The target was primosomal protein N from Bacteroidota, or possibly one domain of it: MKKFVDVIVPLPIANQYTYSLPQEMEEMVQIGCRVVVPFGKKKFYTAIVTNVHYAAPEGYETKDIAEVLDSSPVLLPKQYEFWQWLAEYYLCTLGDVYKAAIPSGMKLESETLVV

The starting design was a 72-residue minibinder: QEFKLYLNKYFLKKLLKMFQKELKRAKKKLKTNKNAKKEVKRLEKGLEIFKRFIDEILAIMEEEYEKKKEKQ

Computed backbone of the complex, before any changes:
């Protein structure tokens, strides 16, 4: 049965995004781990997994995640709960919160951005 | 790793101070505007969640310390 991941992309977009999880990566991916995802035709972003599930989005073809970056979670469950609160309180997206939480010397798009 | 254990300790302290400041301001507003009651409750919940997040970090650090001490 095909698995999917929901991720936070570091972009000012309201919703989380769903990607396909290749079978060879299923044992490596955990909630809270970073993954590299394609976004658009030539861009890649470092995203954080927030859910793993089997519900394919209808009327929408998912792309595969490109790479798994972490062997253990970098986003903690209580941290994610706090990020959800921040996004709701400040009327911004989880992507805004994620981007703001990253130290300036660790740019997510600079590691995966392709022109 | 560093990313999850060190979401910048100094940044987290700064957030806590900002939370406390925001809550103080909202409570002051409550004296003249009942609509501030919802904001105060939302901030108190946010602070509670933030403190639980901090407790989770501290628990991980303590567990790692105890593991190193046992291996010696």
């Amino acid at each position: 049965m095909k698995k999917f991941v929901d991720v936070i992309v570091p972009l000012p977009i309201a919703n989380q995004y769903t990607y396909s999880l290749p079978q060879e990566m299923e044992e490596m991916v955990q909630i809270g781990c970073r993954v590299v995802v394609p976004f658009g035709k030539k861009k890649f972003y470092t995203a954080i997994v927030t859910n793993v599930h089997y519900a394919a989005p209808e009327g929408y073809e998912t792309k595969d995640i490109a790479e798994v970056l972490d062997s253990s979670p970098v986003l903690l469950p209580k941290q994610y709960e706090f990020w959800q609160w921040l996004a709701e309180y400040y009327l911004c997206t989880l992507g805004d919160v994620y981007k703001a939480a990253i130290p300036s010397g660790m740019k997510l798009e600079s590691e995966t951005l392709v022109v | 790793q560093e990313f999850k254990l060190y979401l910048n300790k100094y940044f987290l302290k700064k957030l806590l101070k900002m939370f406390q400041k925001e809550l103080k301001r909202a409570k002051k507003k409550l004296k003249t505007n009942k609509n501030a009651k919802k904001e105060v409750k939302r901030l108190e919940k946010g602070l509670e969640i933030f403190k639980r997040f901090i407790d989770e970090i501290l628990a991980i650090m303590e567990e790692e310390y105890e593991k190193k001490k046992e291996k010696q």

The site was a largely helical surface of the target, including Lys78, Phe82, Trp85 and Tyr89, bordered by loops carrying Pro73, Val74, Leu76 and Met106. The binder lay across it with two helices. All structures and binding effects described here came from computation rather than experiment. Each variant was compared with the parent sequence, the best design up to that point. Mutations always refer to the binder.

The first variant combined F3I and K4L in helix 1. Phe3 had rested on target Met106, while Lys4 had touched Pro73 and Val74 and hydrogen-bonded to the Pro73 backbone. Predicted affinity decreased. The binder shifted, with Ile3 still against Met106 and Leu4 against Val74 and Met106. Losing an aromatic ring or the hydrogen bond may have mattered, but the two effects could not be separated.

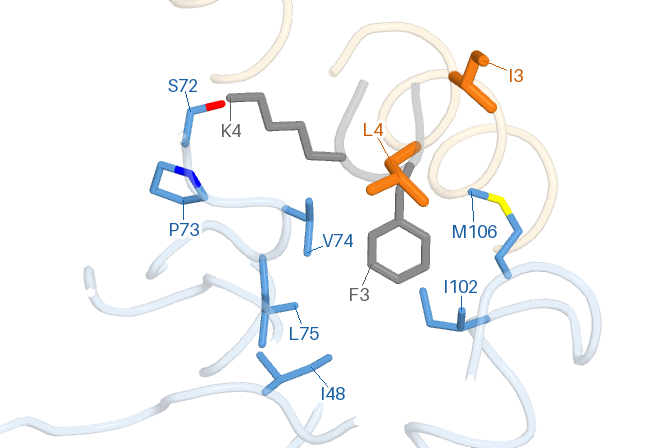
F3I and K4L near target Pro73, Val74 and Met106, with old side chains in gray, new ones in orange and target residues in blue. Throughout, dashed lines are the polar contacts of just the one model drawn; the description keeps to bonds found in a majority of the models.

F50W enlarged a helix 2 residue that lay against target Phe82. The mutation was computed to be unfavorable. Trp50 reached both Phe82 and Trp85, but the binder moved, suggesting that the larger ring did not fit the original arrangement.

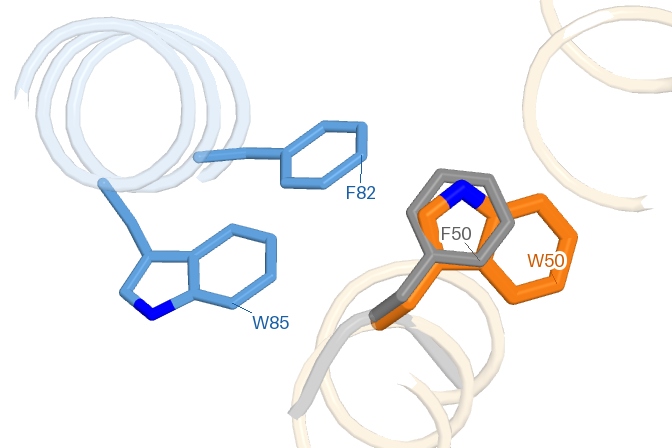
F50W beside target Phe82 and Trp85, with the parent superimposed on the variant's pose.

E39K and F53M were made together. Glu39 had no stable contact with the target, whereas Phe53 lay against Lys78 and Phe82. Predicted binding was greatly reduced, and the variant could not be placed reliably on the target. Removing the ring from the interface was a plausible cause, although the charge reversal could also have contributed.

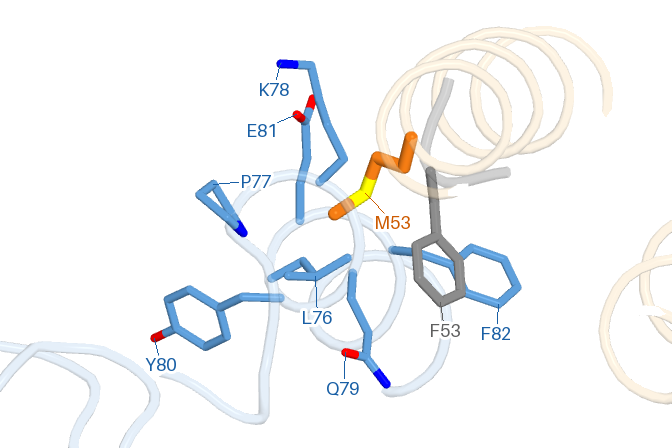
F53M near target Lys78 and Phe82, with the variant superimposed on the parent's pose.

Another variant paired F50M with F53W, changing both binder phenylalanines that touched target Phe82, of which Phe53 also met Lys78. It was predicted to bind more weakly. Both new residues kept the old contacts and reached Trp85, and Trp53 added Glu81, but binder Phe19 lost its contact with Trp85. The new side chains may have disturbed the packing around that tryptophan.

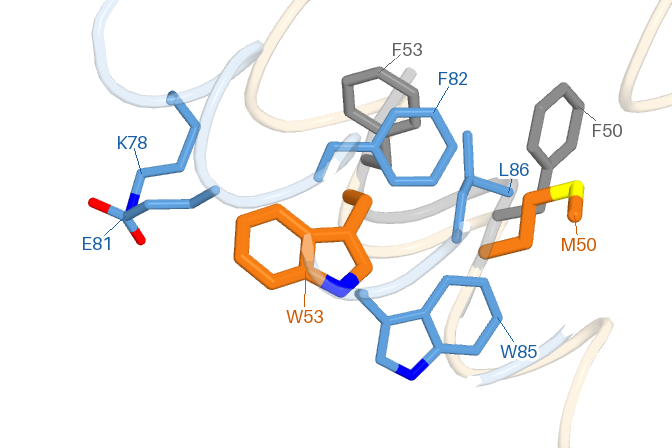
F50M and F53W among target Lys78, Glu81, Phe82 and Trp85, with the parent superimposed on the variant's pose.

K4L was next combined with E56R. Lys4 had engaged target Pro73 and Val74, and Glu56 had lain against Lys78. Predicted affinity decreased sharply. In a shifted pose, Leu4 retained only Val74, and Arg56 remained beside Lys78. Repulsion between these two positive charges was a likely factor, though E56R was not tested alone.

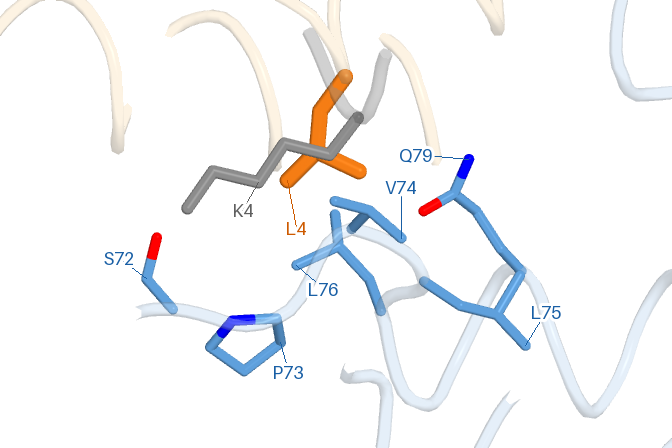
K4L beside target Pro73, Val74 and Leu76.

K4D placed a short, acidic side chain where lysine had touched target Val74 and bonded to the Pro73 backbone. Predicted binding was essentially unchanged. Asp4 made no lasting contact, and the binder shifted, bringing its Met18 to target Tyr90 and its Met61 to Leu76 while separating Phe19 from Trp85. The lysine's hydrogen bond therefore seemed dispensable, perhaps because other contacts compensated.

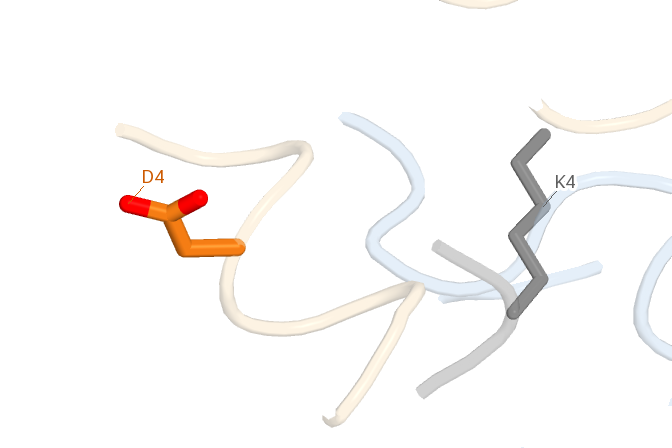
K4D, with the parent superimposed on the variant's pose and no target residue near enough to be drawn.

L15Q and F19R introduced polar side chains into helix 1, where Leu15 had grazed target Phe82 and Phe19 had rested on Trp85. The pair was predicted to diminish binding. Gln15 had no consistent partner, while Arg19 lay against Tyr90 and hydrogen-bonded to it. That bond may not have repaid the loss of nonpolar surface beside the target's aromatic rings.

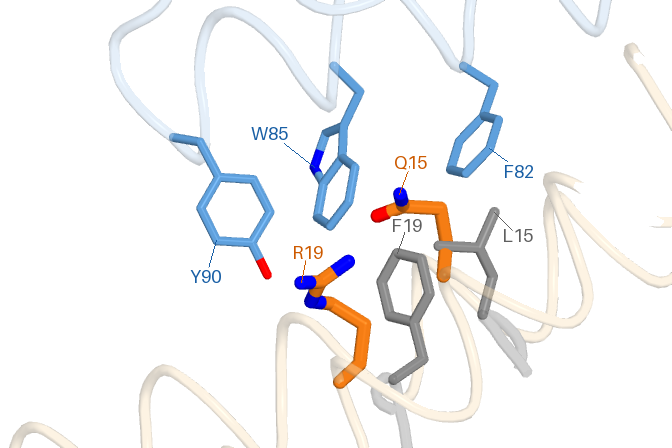
L15Q and F19R near target Phe82, Trp85 and Tyr90.

F53L exchanged the ring lying against target Lys78 and Phe82 for a branched aliphatic group. This was computed to be highly unfavorable, and no dependable bound arrangement emerged. Leucine preserved hydrophobicity, so the position probably also required the size or flat face of a ring.

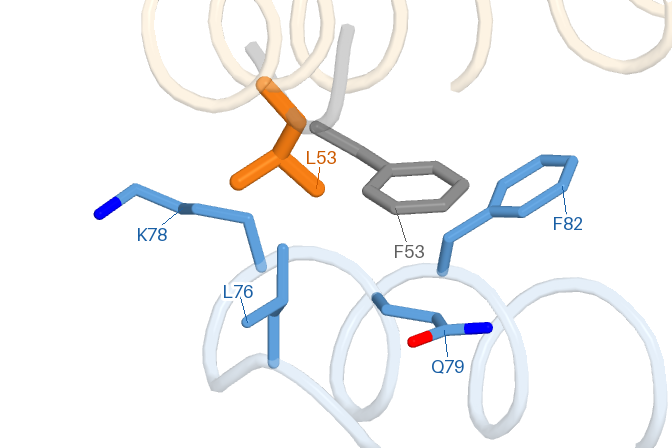
F53L near target Lys78 and Phe82, with the variant superimposed on the parent's pose.

E39S shortened and neutralized a helix 2 residue that had no regular partner on the target. The variant was predicted to bind much more weakly. The binder shifted, yet Ser39 made no stable contact either, so the contacts did not explain the result. Serine's lower helix propensity was one possible cause.

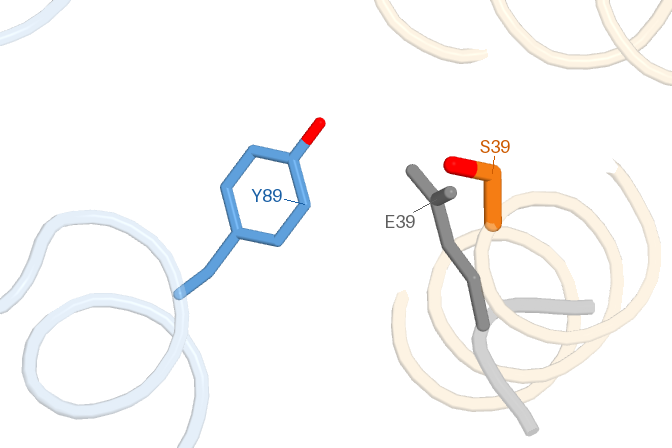
E39S with target Tyr89.

L7N and F50N replaced two hydrophobic residues with asparagine. Leu7 had brushed target Gln79 and Ala101, and Phe50 had touched Phe82. Predicted binding was strongly reduced. Asn7 met Pro103 and Asn50 stayed against Phe82, but polar amides were probably poor partners for these nonpolar groups. Either mutation could have been responsible.

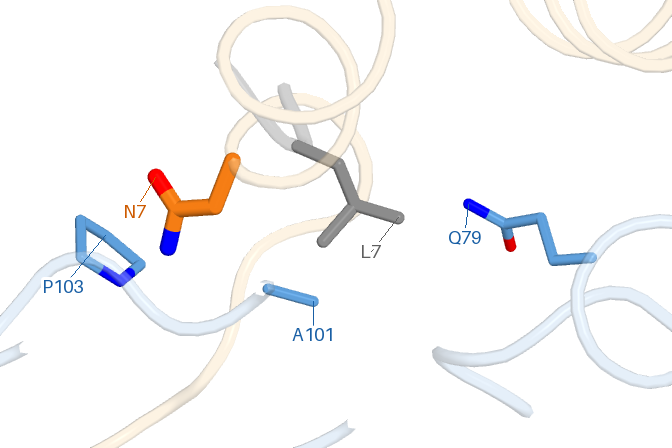
L7N near target Gln79, Ala101 and Pro103.

E56Y put an aromatic ring in place of the glutamate beside target Lys78. Predicted affinity decreased steeply, and the binder's placement became uncertain. As with the arginine tried here, the negative charge next to the lysine was removed, which suggested that charge complementarity mattered.

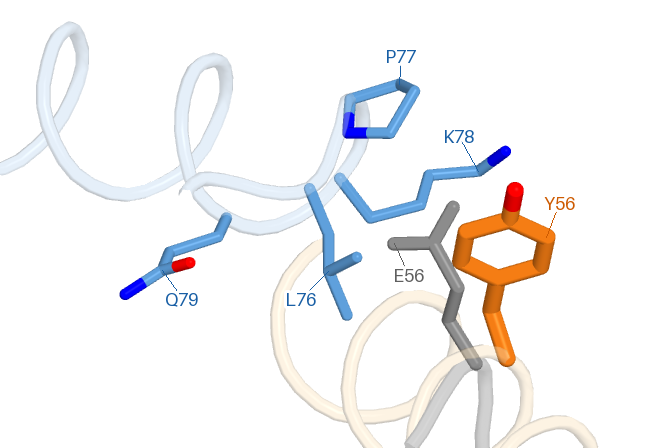
E56Y near target Leu76 and Lys78, with the variant superimposed on the parent's pose.

L5Y and L15M were introduced together. Leu5 had made no stable target contact, and Leu15 had only skimmed Phe82. Predicted binding was improved, and this variant became the parent sequence. Tyr5 also lacked a steady partner, but Met15 reached target Leu86 and Tyr90. As the binder shifted, its Phe3 gained Arg34, its Leu7 gained Val74 and Leu75, and its Lys4 lost the bond to Pro73. The longer, flexible methionine may have seated helix 1 better, although a contribution from Tyr5 could not be excluded.

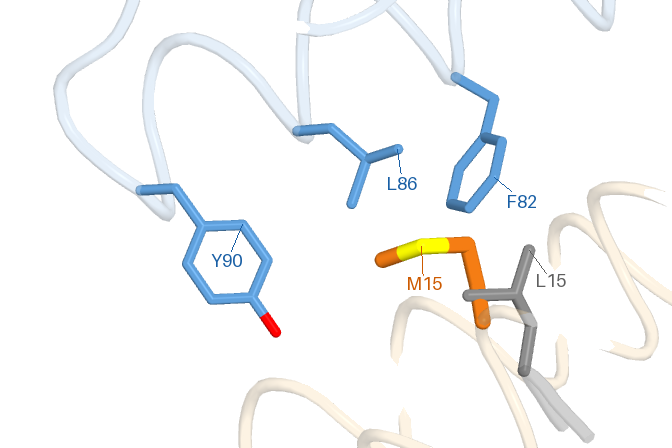
L15M among target Phe82, Leu86 and Tyr90.

In the new parent sequence, Lys4 lay against target Val74 and Leu76, and K4Y replaced it with an aromatic residue. Predicted affinity increased, so the mutation was carried forward with L5Y and L15M. Tyr4 touched the same residues. Its broad ring probably covered this nonpolar patch better than the slender, charged lysine had.

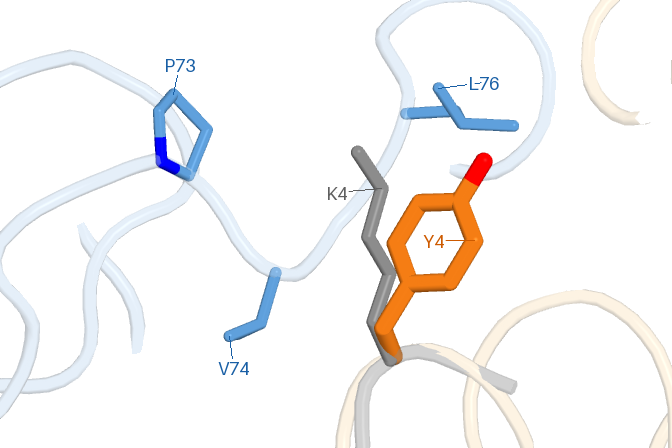
K4Y beside target Pro73, Val74 and Leu76.

F11L altered a residue nestled among target Phe82, Trp83, Leu86, Val97, Ala100 and Ala101. It was predicted to diminish binding severely. Leu11 made only glancing contact with Ala101 and Pro103, and in the shifted pose binder Phe3 lost Arg34, Val74 and Met106. Leucine was apparently too small to fill the pocket and anchor helix 1.

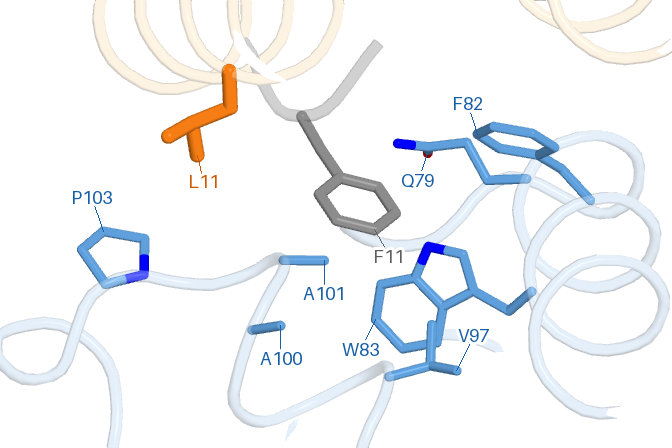
F11L among target Phe82, Trp83, Val97, Ala100, Ala101 and Pro103.

K37A was paired with F53Y. Lys37 had no lasting target contact, while Phe53 now touched Lys78, Glu81, Phe82 and Trp85. The pair was computed to be roughly neutral and was not retained. Ala37 likewise had no partner, and Tyr53 kept all the phenylalanine's contacts, consistent with a position that needed a ring but could accommodate a hydroxyl.

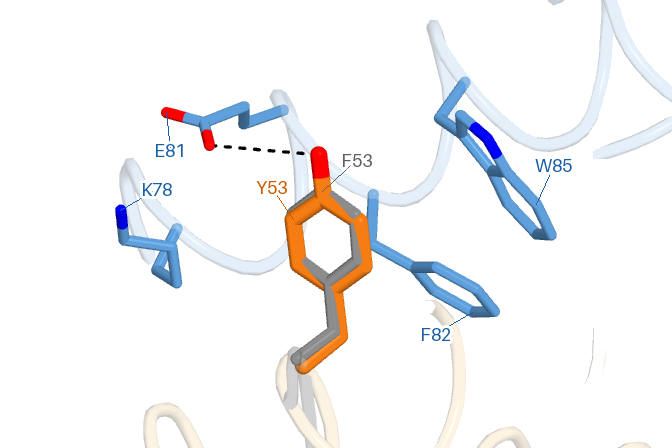
F53Y among target Lys78, Glu81, Phe82 and Trp85.

F19H placed a smaller, more polar ring where Phe19 touched target Trp85, Tyr89 and Tyr90. Predicted binding was about the same, and the parent sequence was kept. His19 lay against Tyr89 and hydrogen-bonded to Tyr90, while binder Arg42 lost Tyr89. The new bond, together with added contacts from binder Leu7, may have offset the lost packing.

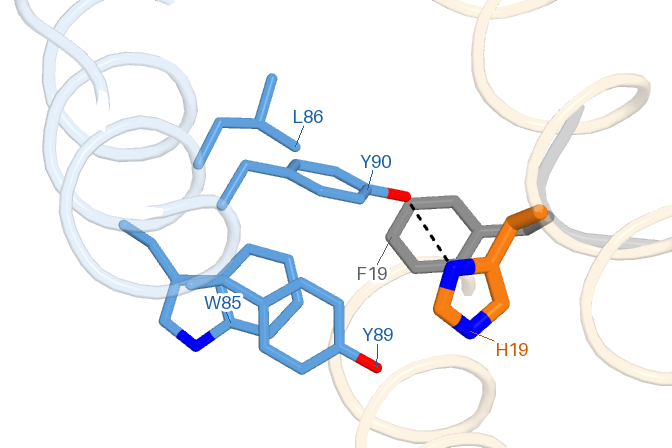
F19H near target Trp85, Tyr89 and Tyr90.

N8L removed an amide that hydrogen-bonded to the backbone of target Val74 and Leu76 and also touched Leu76 and Gln79. Predicted affinity decreased greatly, and the complex could no longer be modelled with confidence. Leucine is similar in size but its side chain cannot form hydrogen bonds, so those bonds probably fixed the binder against the loop.

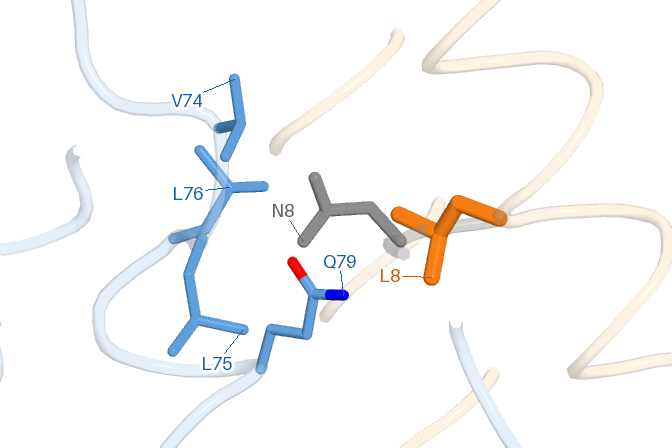
N8L beside target Val74, Leu76 and Gln79.

F53M was then made alone, replacing the ring that met target Lys78, Glu81, Phe82 and Trp85. This variant was predicted to bind far more weakly and had no reliable position on the target. Methionine thus behaved like leucine, supporting the inference that a hydrophobic chain could not substitute for an aromatic ring here.

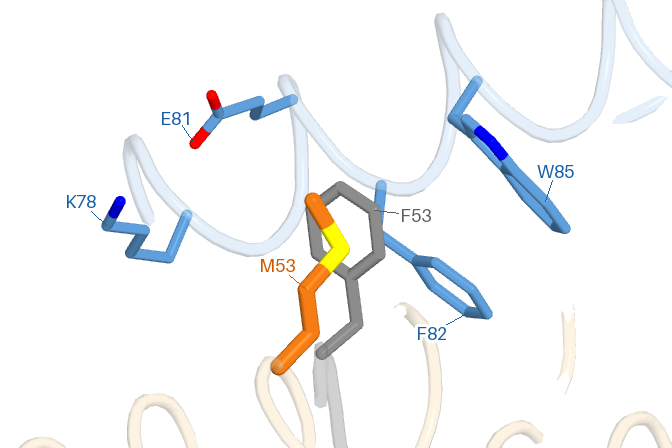
F53M among target Lys78, Glu81, Phe82 and Trp85, with the variant superimposed on the parent's pose.

F19Y was combined with L43Q. Phe19 had rested against target Trp85, Tyr89 and Tyr90, and Leu43 had lightly touched Tyr89. The combination was computed to be strongly unfavorable. Tyr19 retained only Tyr89, now with a hydrogen bond, and Gln43 still grazed that residue. The binder shifted, and its Phe3 lost Arg34, Val74 and Met106. The added hydroxyl may have repositioned helix 1, or the glutamine may have weakened packing between the binder's helices.

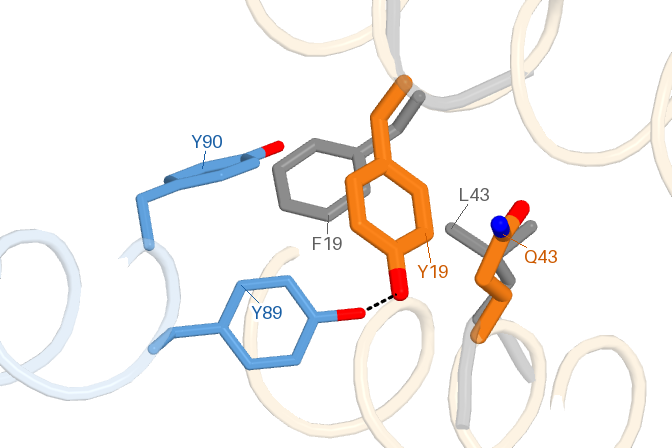
F19Y and L43Q near target Tyr89 and Tyr90, with the parent superimposed on the variant's pose.

The best design overall carried K4Y, L5Y and L15M. It was predicted to bind much more tightly than the starting design, with a confidently modelled interface. Its sequence was: QEFYYYLNKYFLKKMLKMFQKELKRAKKKLKTNKNAKKEVKRLEKGLEIFKRFIDEILAIMEEEYEKKKEKQ

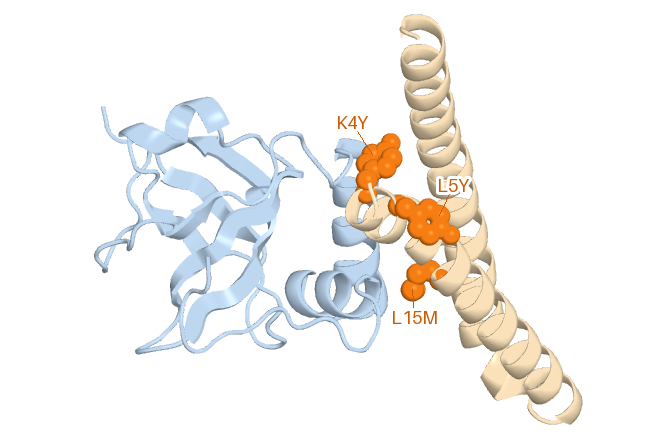
The final complex, with the target in pale blue, the binder in pale orange and side chains that differ from the start as orange spheres.

Taken together, the predictions favored a binder with two aromatic anchors: Phe11 in the target pocket around Trp83, Leu86 and Val97, and phenylalanine or tyrosine at position 53 against Lys78, Phe82 and Trp85. They also favored specific polar partners, with Asn8 bonding to the backbone of target Val74 and Leu76, and Glu56 forming a salt bridge with target Lys78. Around these, the preferred binder residues were tyrosine at position 4 over Val74 and Leu76, methionine at 15 against Leu86 (tested only alongside Tyr5), phenylalanine at 50 against Phe82, and phenylalanine or histidine at 19 beside Tyr89 and Tyr90.

The predictions argued against aliphatic replacements for either anchor, a nonpolar residue at position 8, loss of the acid at 56, tryptophan at 50, and serine in place of Glu39, despite its lack of target contact. Paired polar substitutions at positions 7 and 50, 15 and 19, or 19 and 43 were also disfavored, although their individual costs remained unresolved.